Mutating a nanobody against a Methylobacterium DUF6894 protein

The target, a DUF6894 domain-containing protein from Methylobacterium: MPRFFIDLHDGTELVRDKDGYDLPSLEAARSQAVKIMTRIAQGLSDRPGRQDYIAAVRDDAGVVRMRFRVSLDAGPVG

The starting nanobody, numbered sequentially like the target: QVQLVESGGGLVQPGGSLRLSCAASGSISSLSLRGWYRQAPGKQRELVAHILPFGIIKYADSVKGRFTISRDNAKNTVYLQMNSLKPEDTAVYYCNEQSLGSSSGGVPGPGEYVSWGQGTQVTVSS

The two are predicted to dock like this:
């Protein structure tokens, strides 16, 4: 079973995934990263201003295979 | 592999306060959702509060303004400060750790996990 690692970054802090996920394919790892980023986006609704989060999917050779960005820019219009 | 141990439950009068602690032993994932759930007799377990990486927090509407979740990463411990307690807060409180992408309190998907503590009783009674 291949292992993939999903690191998270908020622009200032890196949370490195030292444990990883045993997943059958890069497509499964993509789906896992989407689930994580969806959870993060749900938690951002109460914060004003601009927020950016990045997820990077690494394989077990340490190679970054995909990146995801979730951006929220919430504020008054006008 | 992770063992979660709750402490701080007990009997208090309405308006009182308690602080629950959840210490984790063993290997903790760097990418986890940690939180508190409660279950009153005859009811389903419900979310009270959870905390994500980067300090992202959610509370149940029924406890907002009265309860505060916090984390001490050095001690691998999550706290729930419960103020202005009401009889309706009476329940067994469970701490939880799970994969960040899994549903809160749900069945884990492939490559995911969910761990629960044994529970601690909180009773708010006159």
């Amino acid at each position: 079973m291949p292992r993939f690692f999903i690191d998270l970054h908020d622009g200032t802090e890196l949370v490195r995934d030292k444990d990883g996920y045993d997943l059958p394919s890069l497509e499964a790892a993509r789906s896992q990263a989407v689930k994580i980023m969806t959870r993060i986006a749900q938690g951002l609704s109460d914060r004003p201003g601009r927020q950016d989060y990045i997820a990077a999917v690494r394989d077990d050779a340490g190679v970054v295979r995909m990146r995801f960005r979730v951006s929220l820019d919430a504020g008054p219009v006008g | 592999q992770v063992q979660l141990v709750e402490s701080g439950g007990g009997l208090v009068q309405p308006g009182g306060s308690l602080r629950l602690s959840c210490a984790a032993s063993g290997s903790i994932s760097s990418l986890s959702l940690r939180g508190w759930y409660r279950q009153a007799p005859g009811k389903q377990r419900e979310l009270v509060a959870h905390i994500l990486p980067f300090g992202i927090i959610k509370y149940a509407d029924s406890v907002k303004g009265r309860f505060t979740i916090s984390r001490d990463n050095a001690k691998n411990t999550v706290y729930l400060q419960m103020n202005s307690l009401k009889p309706e807060d009476t329940a067994v409180y469970y701490c939880n750790e799970q994969s960040l992408g899994s549903s809160s309190g749900g069945v884990p998907g492939p490559g995911e996990y969910v761990s629960w503590g044994q529970g601690t009783q909180v009773t708010v009674s006159s």

The target site comprises a helical face (Gln32 to Leu44), strand residues including Ile6, Leu8 and Tyr53, and a loop stretch from Asp10 to Tyr21. Initially, the binder's CDR1 meets the loop and Leu8, CDR2 spans strands, loop and helix, and CDR3 lies along the helix. All structures and binding effects here are computed and would need experimental confirmation. Each variant mutates the incumbent, the best binder so far, and is compared with it.

1. There is reason to expect that serine 29 to arginine with leucine 31 to tyrosine, both in CDR1, strengthens binding. Arg29 reaches target Tyr21 and hydrogen-bonds to the Gly20 backbone, where serine only grazed Asp19. Tyr31 retains leucine's contacts, adding target Ile36 and a bond to the Ile6 backbone. Either could be responsible, and both enter the incumbent.

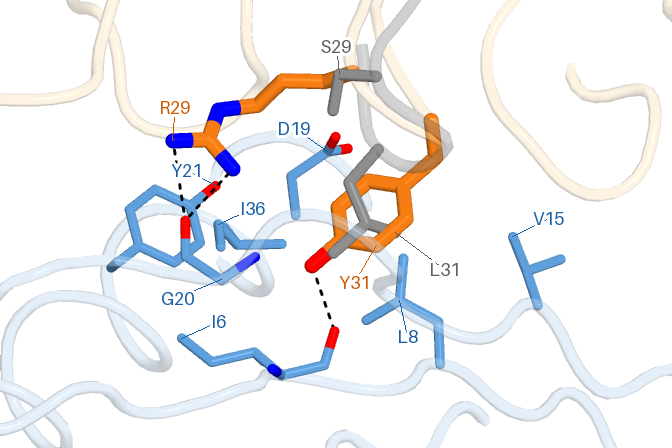
Serine 29 to arginine and leucine 31 to tyrosine near target Ile6, Gly20 and Tyr21, with old side chains gray, new ones orange and target residues blue. Here and below, any dashes link polar atoms that lie close in one sampled model; the text counts only contacts that most of the models share.

2. For leucine 33 to phenylalanine (CDR1) with serine 99 to aspartate (CDR3), the predicted result is a large loss. The previously peripheral position 99 now bonds to target Tyr21 and Arg39, while Phe33, like leucine, only brushes Arg39. These contacts do not explain the drop.

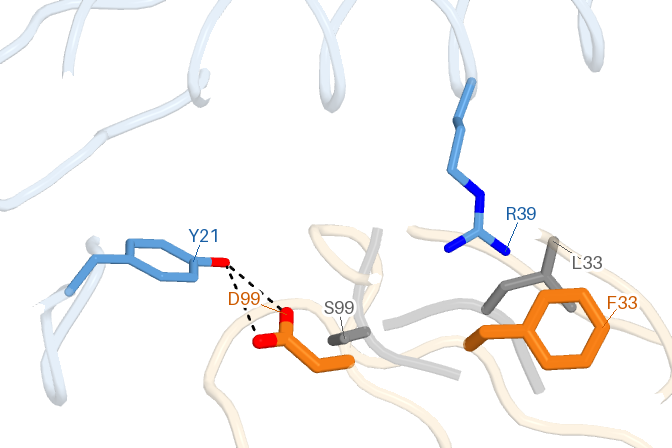
Leucine 33 to phenylalanine and serine 99 to aspartate, with target Tyr21 and Arg39.

3. Modelled binding after proline 53 to valine and isoleucine 56 to valine, both in CDR2: reduced. Val53 gains hydrophobic contact with target Leu8, Val15 and Ile40, but the shorter Val56 trades Gly43, Leu44 and Tyr53 for Arg47. That lost packing, or losing proline's rigidity, may outweigh the gain.

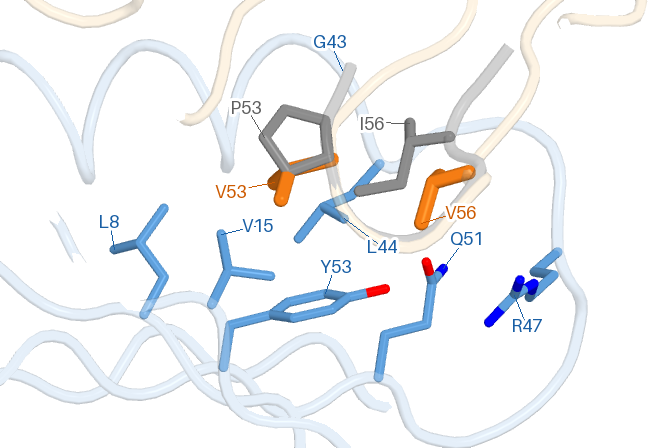
Proline 53 and isoleucine 56 to valine, with target Leu8, Gly43, Arg47 and Tyr53.

4. It would seem that tyrosine 31 to leucine, lysine 58 to isoleucine and serine 99 to aspartate together raise predicted affinity. Leu31 gives up tyrosine's backbone bond but nestles among target Ile6, Leu8, Asp17 and Tyr21. In CDR2, Ile58 rests against target Gln42 and Gly43, where lysine hardly engaged. Asp99 accepts hydrogen bonds from target Tyr21 and Gln32. Credit cannot be divided, and all three join Arg29 in the new incumbent.

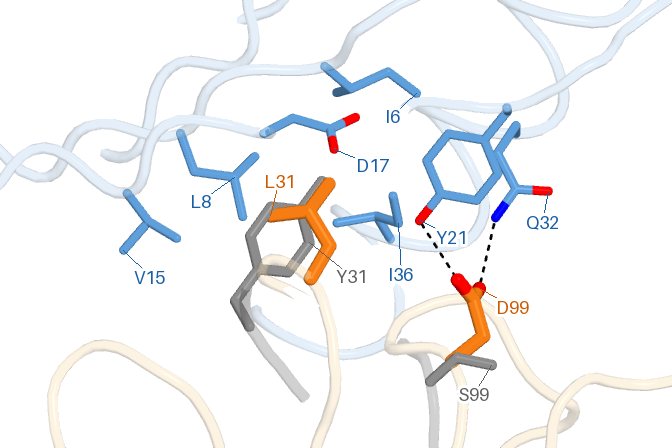
Tyrosine 31 to leucine and serine 99 to aspartate, with target Ile6, Leu8, Tyr21 and Gln32.

5. With serine 30 to asparagine, isoleucine 58 to phenylalanine and aspartate 99 to glutamine, predicted binding is diminished. Phe58 keeps isoleucine's partners, but Asn30 drops serine's bonds to target Lys18 and Asp19, and Gln99 exchanges those to Tyr21 and Gln32 for the Gly20 backbone. The shorter polar residues probably fit better.

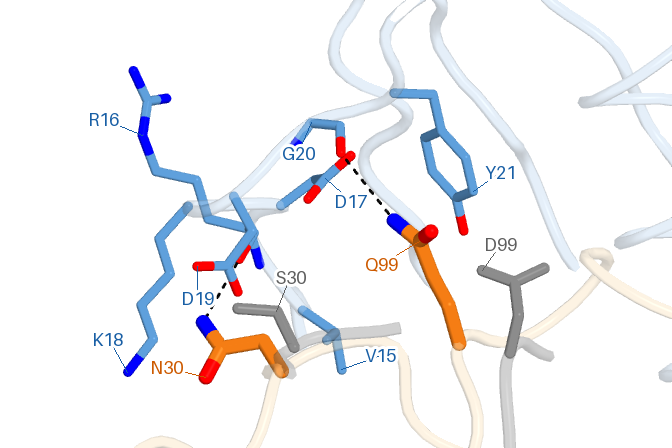
Serine 30 to asparagine and aspartate 99 to glutamine, with target Arg16 through Tyr21.

6. On changing phenylalanine 54 to tyrosine and isoleucine 58 to tyrosine, computed binding goes down. Both retain most of the old packing and add backbone bonds, Tyr54 to target Leu8, His9 and Glu13, and Tyr58 to target Arg39 and Gly43. The contacts suggest no penalty, though burying hydroxyls may cost more than their bonds repay.

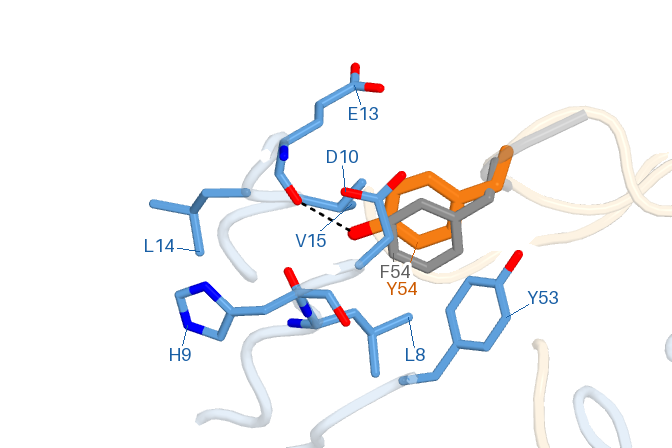
Phenylalanine 54 to tyrosine, with target Leu8, His9, Glu13 and Tyr53.

7. Leucine 31 to methionine, isoleucine 58 to arginine and glycine 101 to threonine are together expected to weaken binding. Met31 swaps target Ile6 for Val15, and Arg58 lets go of the helix. In CDR3, Thr101 fills space beside target Gln32, Lys35 and Ile36, but binder Asp99 loses its Gln32 bond, possibly through crowding.

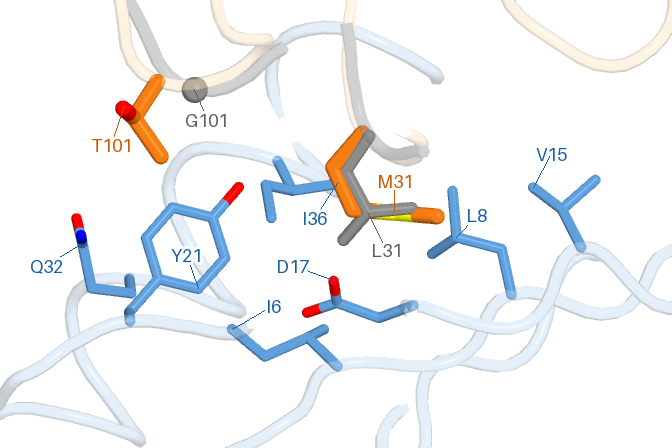
Leucine 31 to methionine and glycine 101 to threonine, with target Ile6, Val15, Gln32 and Ile36.

8. The variant combining leucine 52 to asparagine, isoleucine 57 to proline and leucine 100 to phenylalanine shows a predicted loss. Phe100 extends beyond target Ile36 to Leu8, Arg39 and Ile40. However, Asn52 abandons leucine's contact with Arg39, and Pro57, at an already marginal position, may distort CDR2.

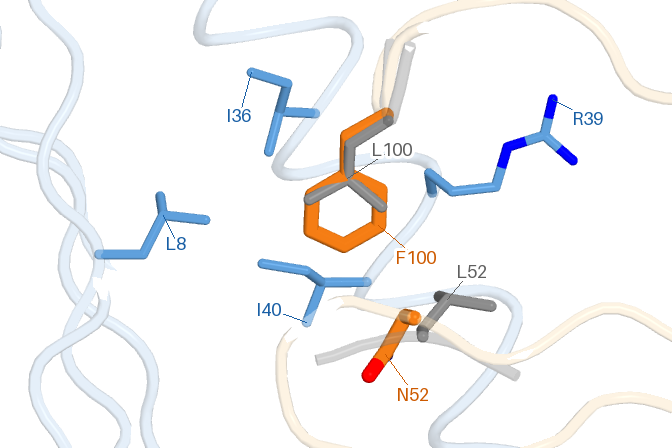
Leucine 52 to asparagine and leucine 100 to phenylalanine, with target Leu8, Ile36, Arg39 and Ile40.

9. Predicted binding after serine 30 to arginine, leucine 100 to arginine and glycine 105 to arginine: sharply reduced. Arg30 forfeits serine's loop bonds and puts positive charge near target Lys18, a plausible cause. Arg100 forms a salt bridge with target Asp17, though it brings charge among the hydrophobic Ile6 and Ile36. Position 105 stays clear of the target.

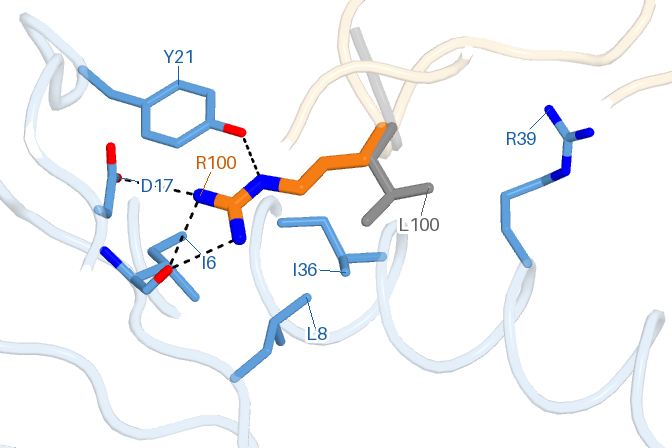
Leucine 100 to arginine, with target Ile6, Asp17, Tyr21 and Ile36.

10. It would seem that leucine 31 to asparagine with leucine 100 to tyrosine leaves modelled affinity lower. Asn31 bonds to the target's Ile6 backbone but surrenders leucine's packing, probably a poor trade in this largely nonpolar pocket. Tyr100 adds target Arg39 to its Ile36 contact, while binder Asp99 loses hold of target Tyr21.

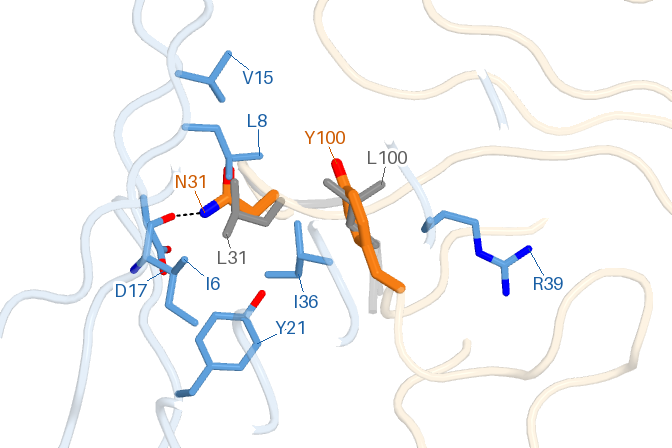
Leucine 31 to asparagine and leucine 100 to tyrosine, with target Ile6, Tyr21, Ile36 and Arg39.

11. With leucine 31 to histidine and leucine 52 to isoleucine, computed binding is diminished. His31 keeps much of the packing and bonds to the target's Ile6 backbone, while Ile52 touches Ile40 as well as Arg39. Binder Arg29, though, releases target Asp19 and Gly20, so the cost may lie in a shifted CDR1.

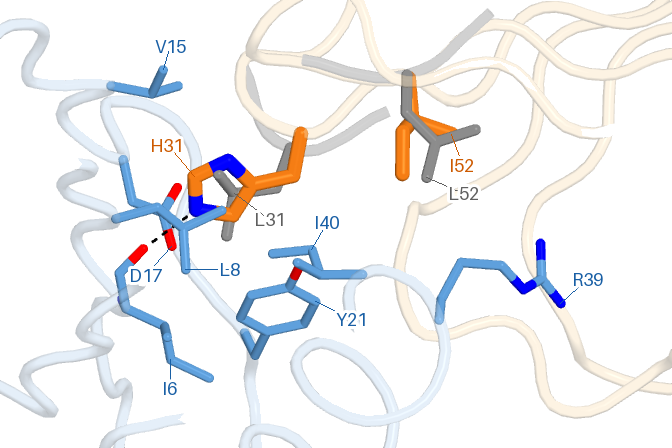
Leucine 31 to histidine and leucine 52 to isoleucine, with target Ile6, Arg39 and Ile40.

12. For leucine 52 to tyrosine with glycine 101 to leucine, predicted binding goes down steeply. Tyr52 merely keeps the contact with target Arg39. Leu101 presses against target Gln32, Lys35 and Ile36 where glycine hardly reached and, as with threonine, binder Asp99 loses its Gln32 bond. Either residue could be too bulky.

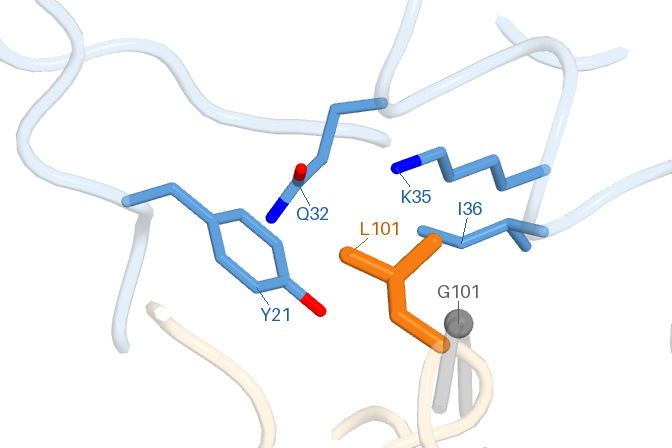
Glycine 101 to leucine, with target Gln32, Lys35 and Ile36.

13. There is reason to expect that leucine 52 to tyrosine with serine 104 to glycine weakens binding greatly. Tyr52 now meets target Ile40 alongside Arg39, and CDR3 position 104 remains marginal. Binder Leu33 loses target Arg39, and binder Asp99 again loses Gln32. Two large drops with Tyr52 cast suspicion on its ring, without isolating it.

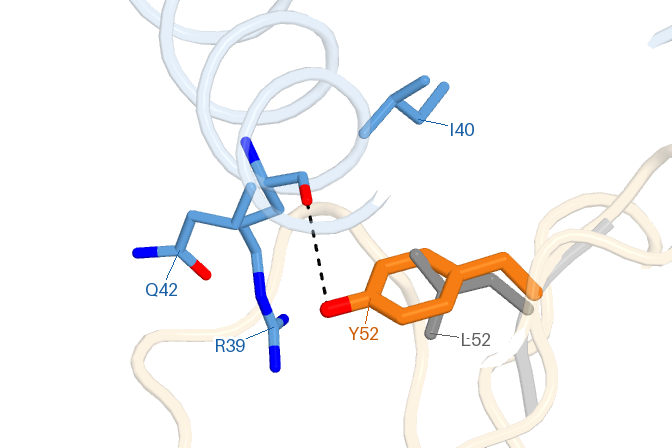
Leucine 52 to tyrosine, with target Arg39, Ile40 and Gln42.

14. Combining isoleucine 58 to arginine, aspartate 99 to serine and valine 114 to aspartate gives a large predicted loss. Arg58 again disengages from the helix, and Ser99 forfeits the bonds to target Tyr21 and Gln32, which plausibly accounts for much of it. Position 114, in CDR3, lies off the interface either way.

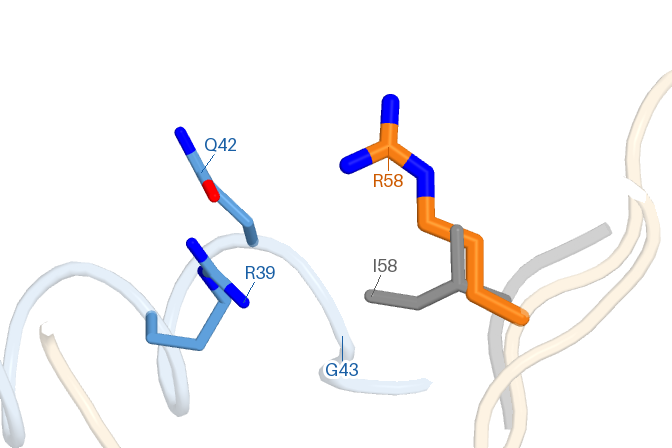
Isoleucine 58 to arginine, with target Arg39, Gln42 and Gly43.

15. Modelled binding after leucine 33 to phenylalanine and proline 53 to glutamate: much reduced. Phe33 keeps leucine's contact with target Arg39, and Glu53 loses only proline's glancing touch on Val15, so contacts explain little. Phe33 also featured in the large drop of variant 2, whereas Asp99 later proved acceptable, which makes the ring suspect.

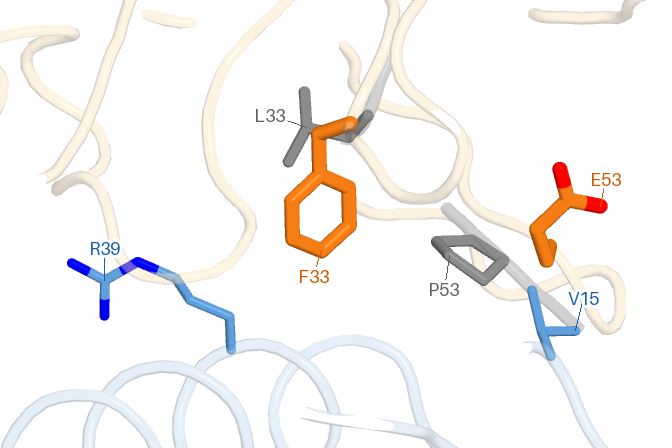
Leucine 33 to phenylalanine and proline 53 to glutamate, with target Val15 and Arg39.

16. Leucine 31 to tyrosine with serine 103 to aspartate appears to lower predicted affinity. Tyr31 fills the pocket more extensively, bonding to the backbone of target Ile6, Leu8 and Val15. In CDR3, Asp103 loses serine's backbone bond to target Arg39, which binder Leu33 and Leu52 also release. Since Tyr31 belonged to an earlier gain, the weakened hold on Arg39 may matter more.

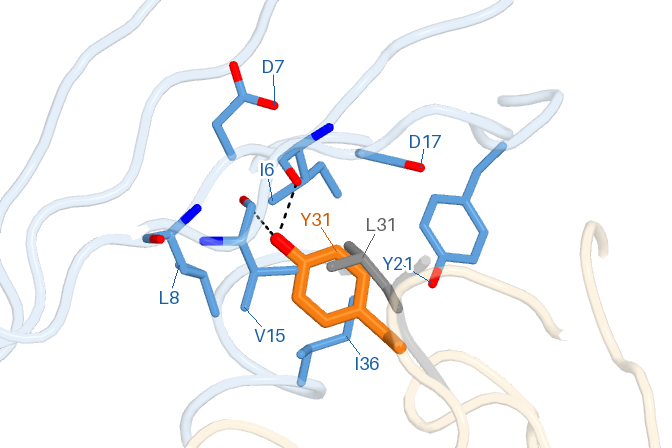
Leucine 31 to tyrosine, with target Ile6, Leu8, Val15 and Tyr21.

17. With proline 53 to asparagine and phenylalanine 54 to lysine, computed binding is greatly diminished. Asn53 gains hydrogen bonds to target Glu13 and Tyr53, but Lys54 vacates the broad seat that phenylalanine occupied among target Leu8, His9, Asp10, Glu13, Val15 and Tyr53. Despite the nearby acids, a flexible cation seems a poor substitute for the ring.

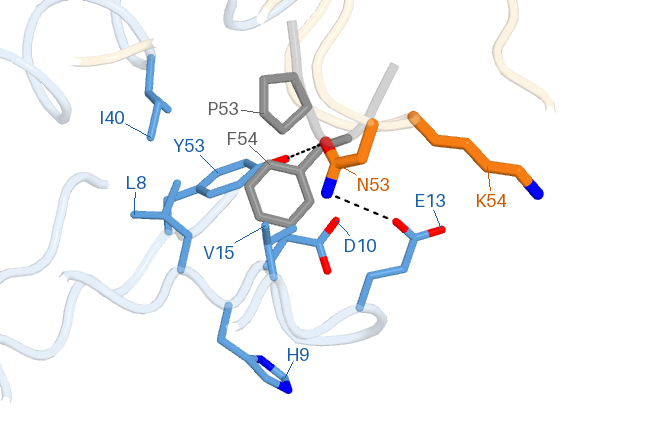
Proline 53 to asparagine and phenylalanine 54 to lysine, with target Leu8, Glu13, Val15 and Tyr53.

18. On changing arginine 29 to asparagine, serine 30 to alanine and aspartate 99 to serine, predicted binding goes down. Asn29 bonds to target Asp19 instead of Gly20. Ala30, lacking a hydroxyl, loses serine's network along the target loop, and Ser99 only skims target Tyr21. The missing polar anchors are the likely cause.

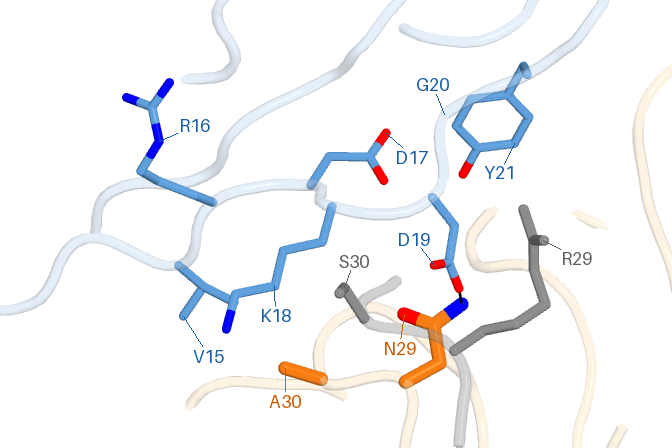
Arginine 29 to asparagine and serine 30 to alanine, with target Arg16 through Gly20.

19. Leucine 31 to glycine with aspartate 99 to glutamate is expected to weaken binding. Gly31 leaves leucine's pocket empty. Glu99 keeps the charge and still leans on target Tyr21, but bonds to neither it nor Gln32, suggesting that length matters here as well as charge.

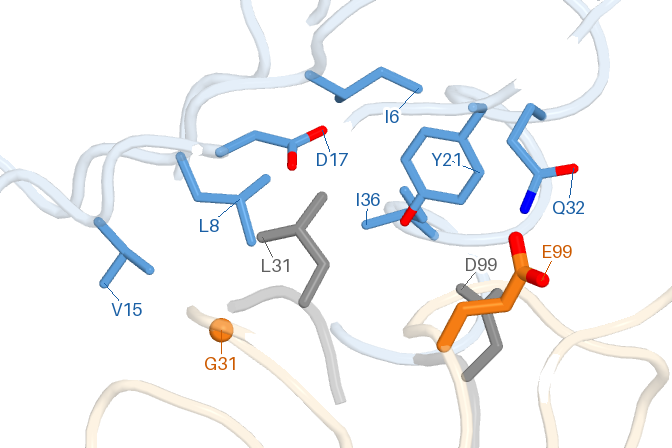
Leucine 31 to glycine and aspartate 99 to glutamate, with target Ile6, Leu8, Tyr21 and Gln32.

The best design is variant 4, which has a confidently modelled interface and is predicted to bind far better than the start. Its net mutations are serine 29 to arginine, lysine 58 to isoleucine and serine 99 to aspartate.

Its sequence: QVQLVESGGGLVQPGGSLRLSCAASGSIRSLSLRGWYRQAPGKQRELVAHILPFGIIIYADSVKGRFTISRDNAKNTVYLQMNSLKPEDTAVYYCNEQDLGSSSGGVPGPGEYVSWGQGTQVTVSS

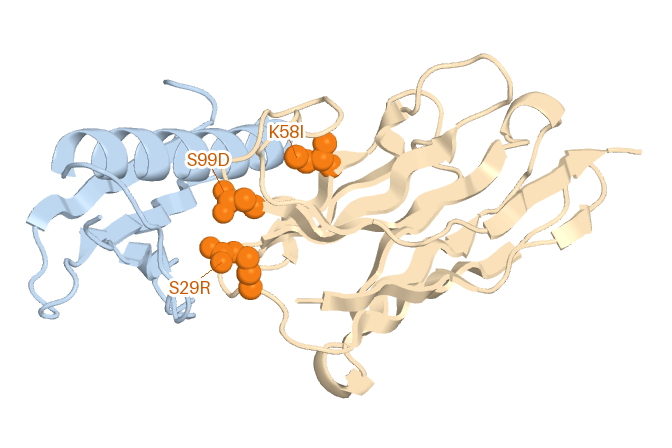
The final complex, target pale blue and binder pale orange, with side chains that differ from the start as orange spheres.

Although no mutation is tested alone, the predictions favor a binder with nonpolar packing and closely fitted polar anchors. Phe54 should cover the target's Leu8, Val15 and Tyr53, and a sizeable hydrophobic residue at 31, best leucine here, should fill the pocket by target Ile6 and Tyr21. Against the helix, aliphatic side chains are favored: Leu33 and Leu52 at target Arg39, Ile56 and Ile58 around Gly43, and Leu100 at Ile36. Arg29 and the small hydroxyl of Ser30 hold the target loop, Asp99 bridges target Tyr21 and Gln32, and the backbone of Ser102 and Ser103 engages target Arg39.

The predictions argue against aromatic rings at binder positions 33 and 52, positive charge at 30, 54 or 58, added bulk at 101, and replacing Pro53 or Asp99. Extra hydrogen bonds alone are a poor guide, since several variants gain them and still lose predicted affinity.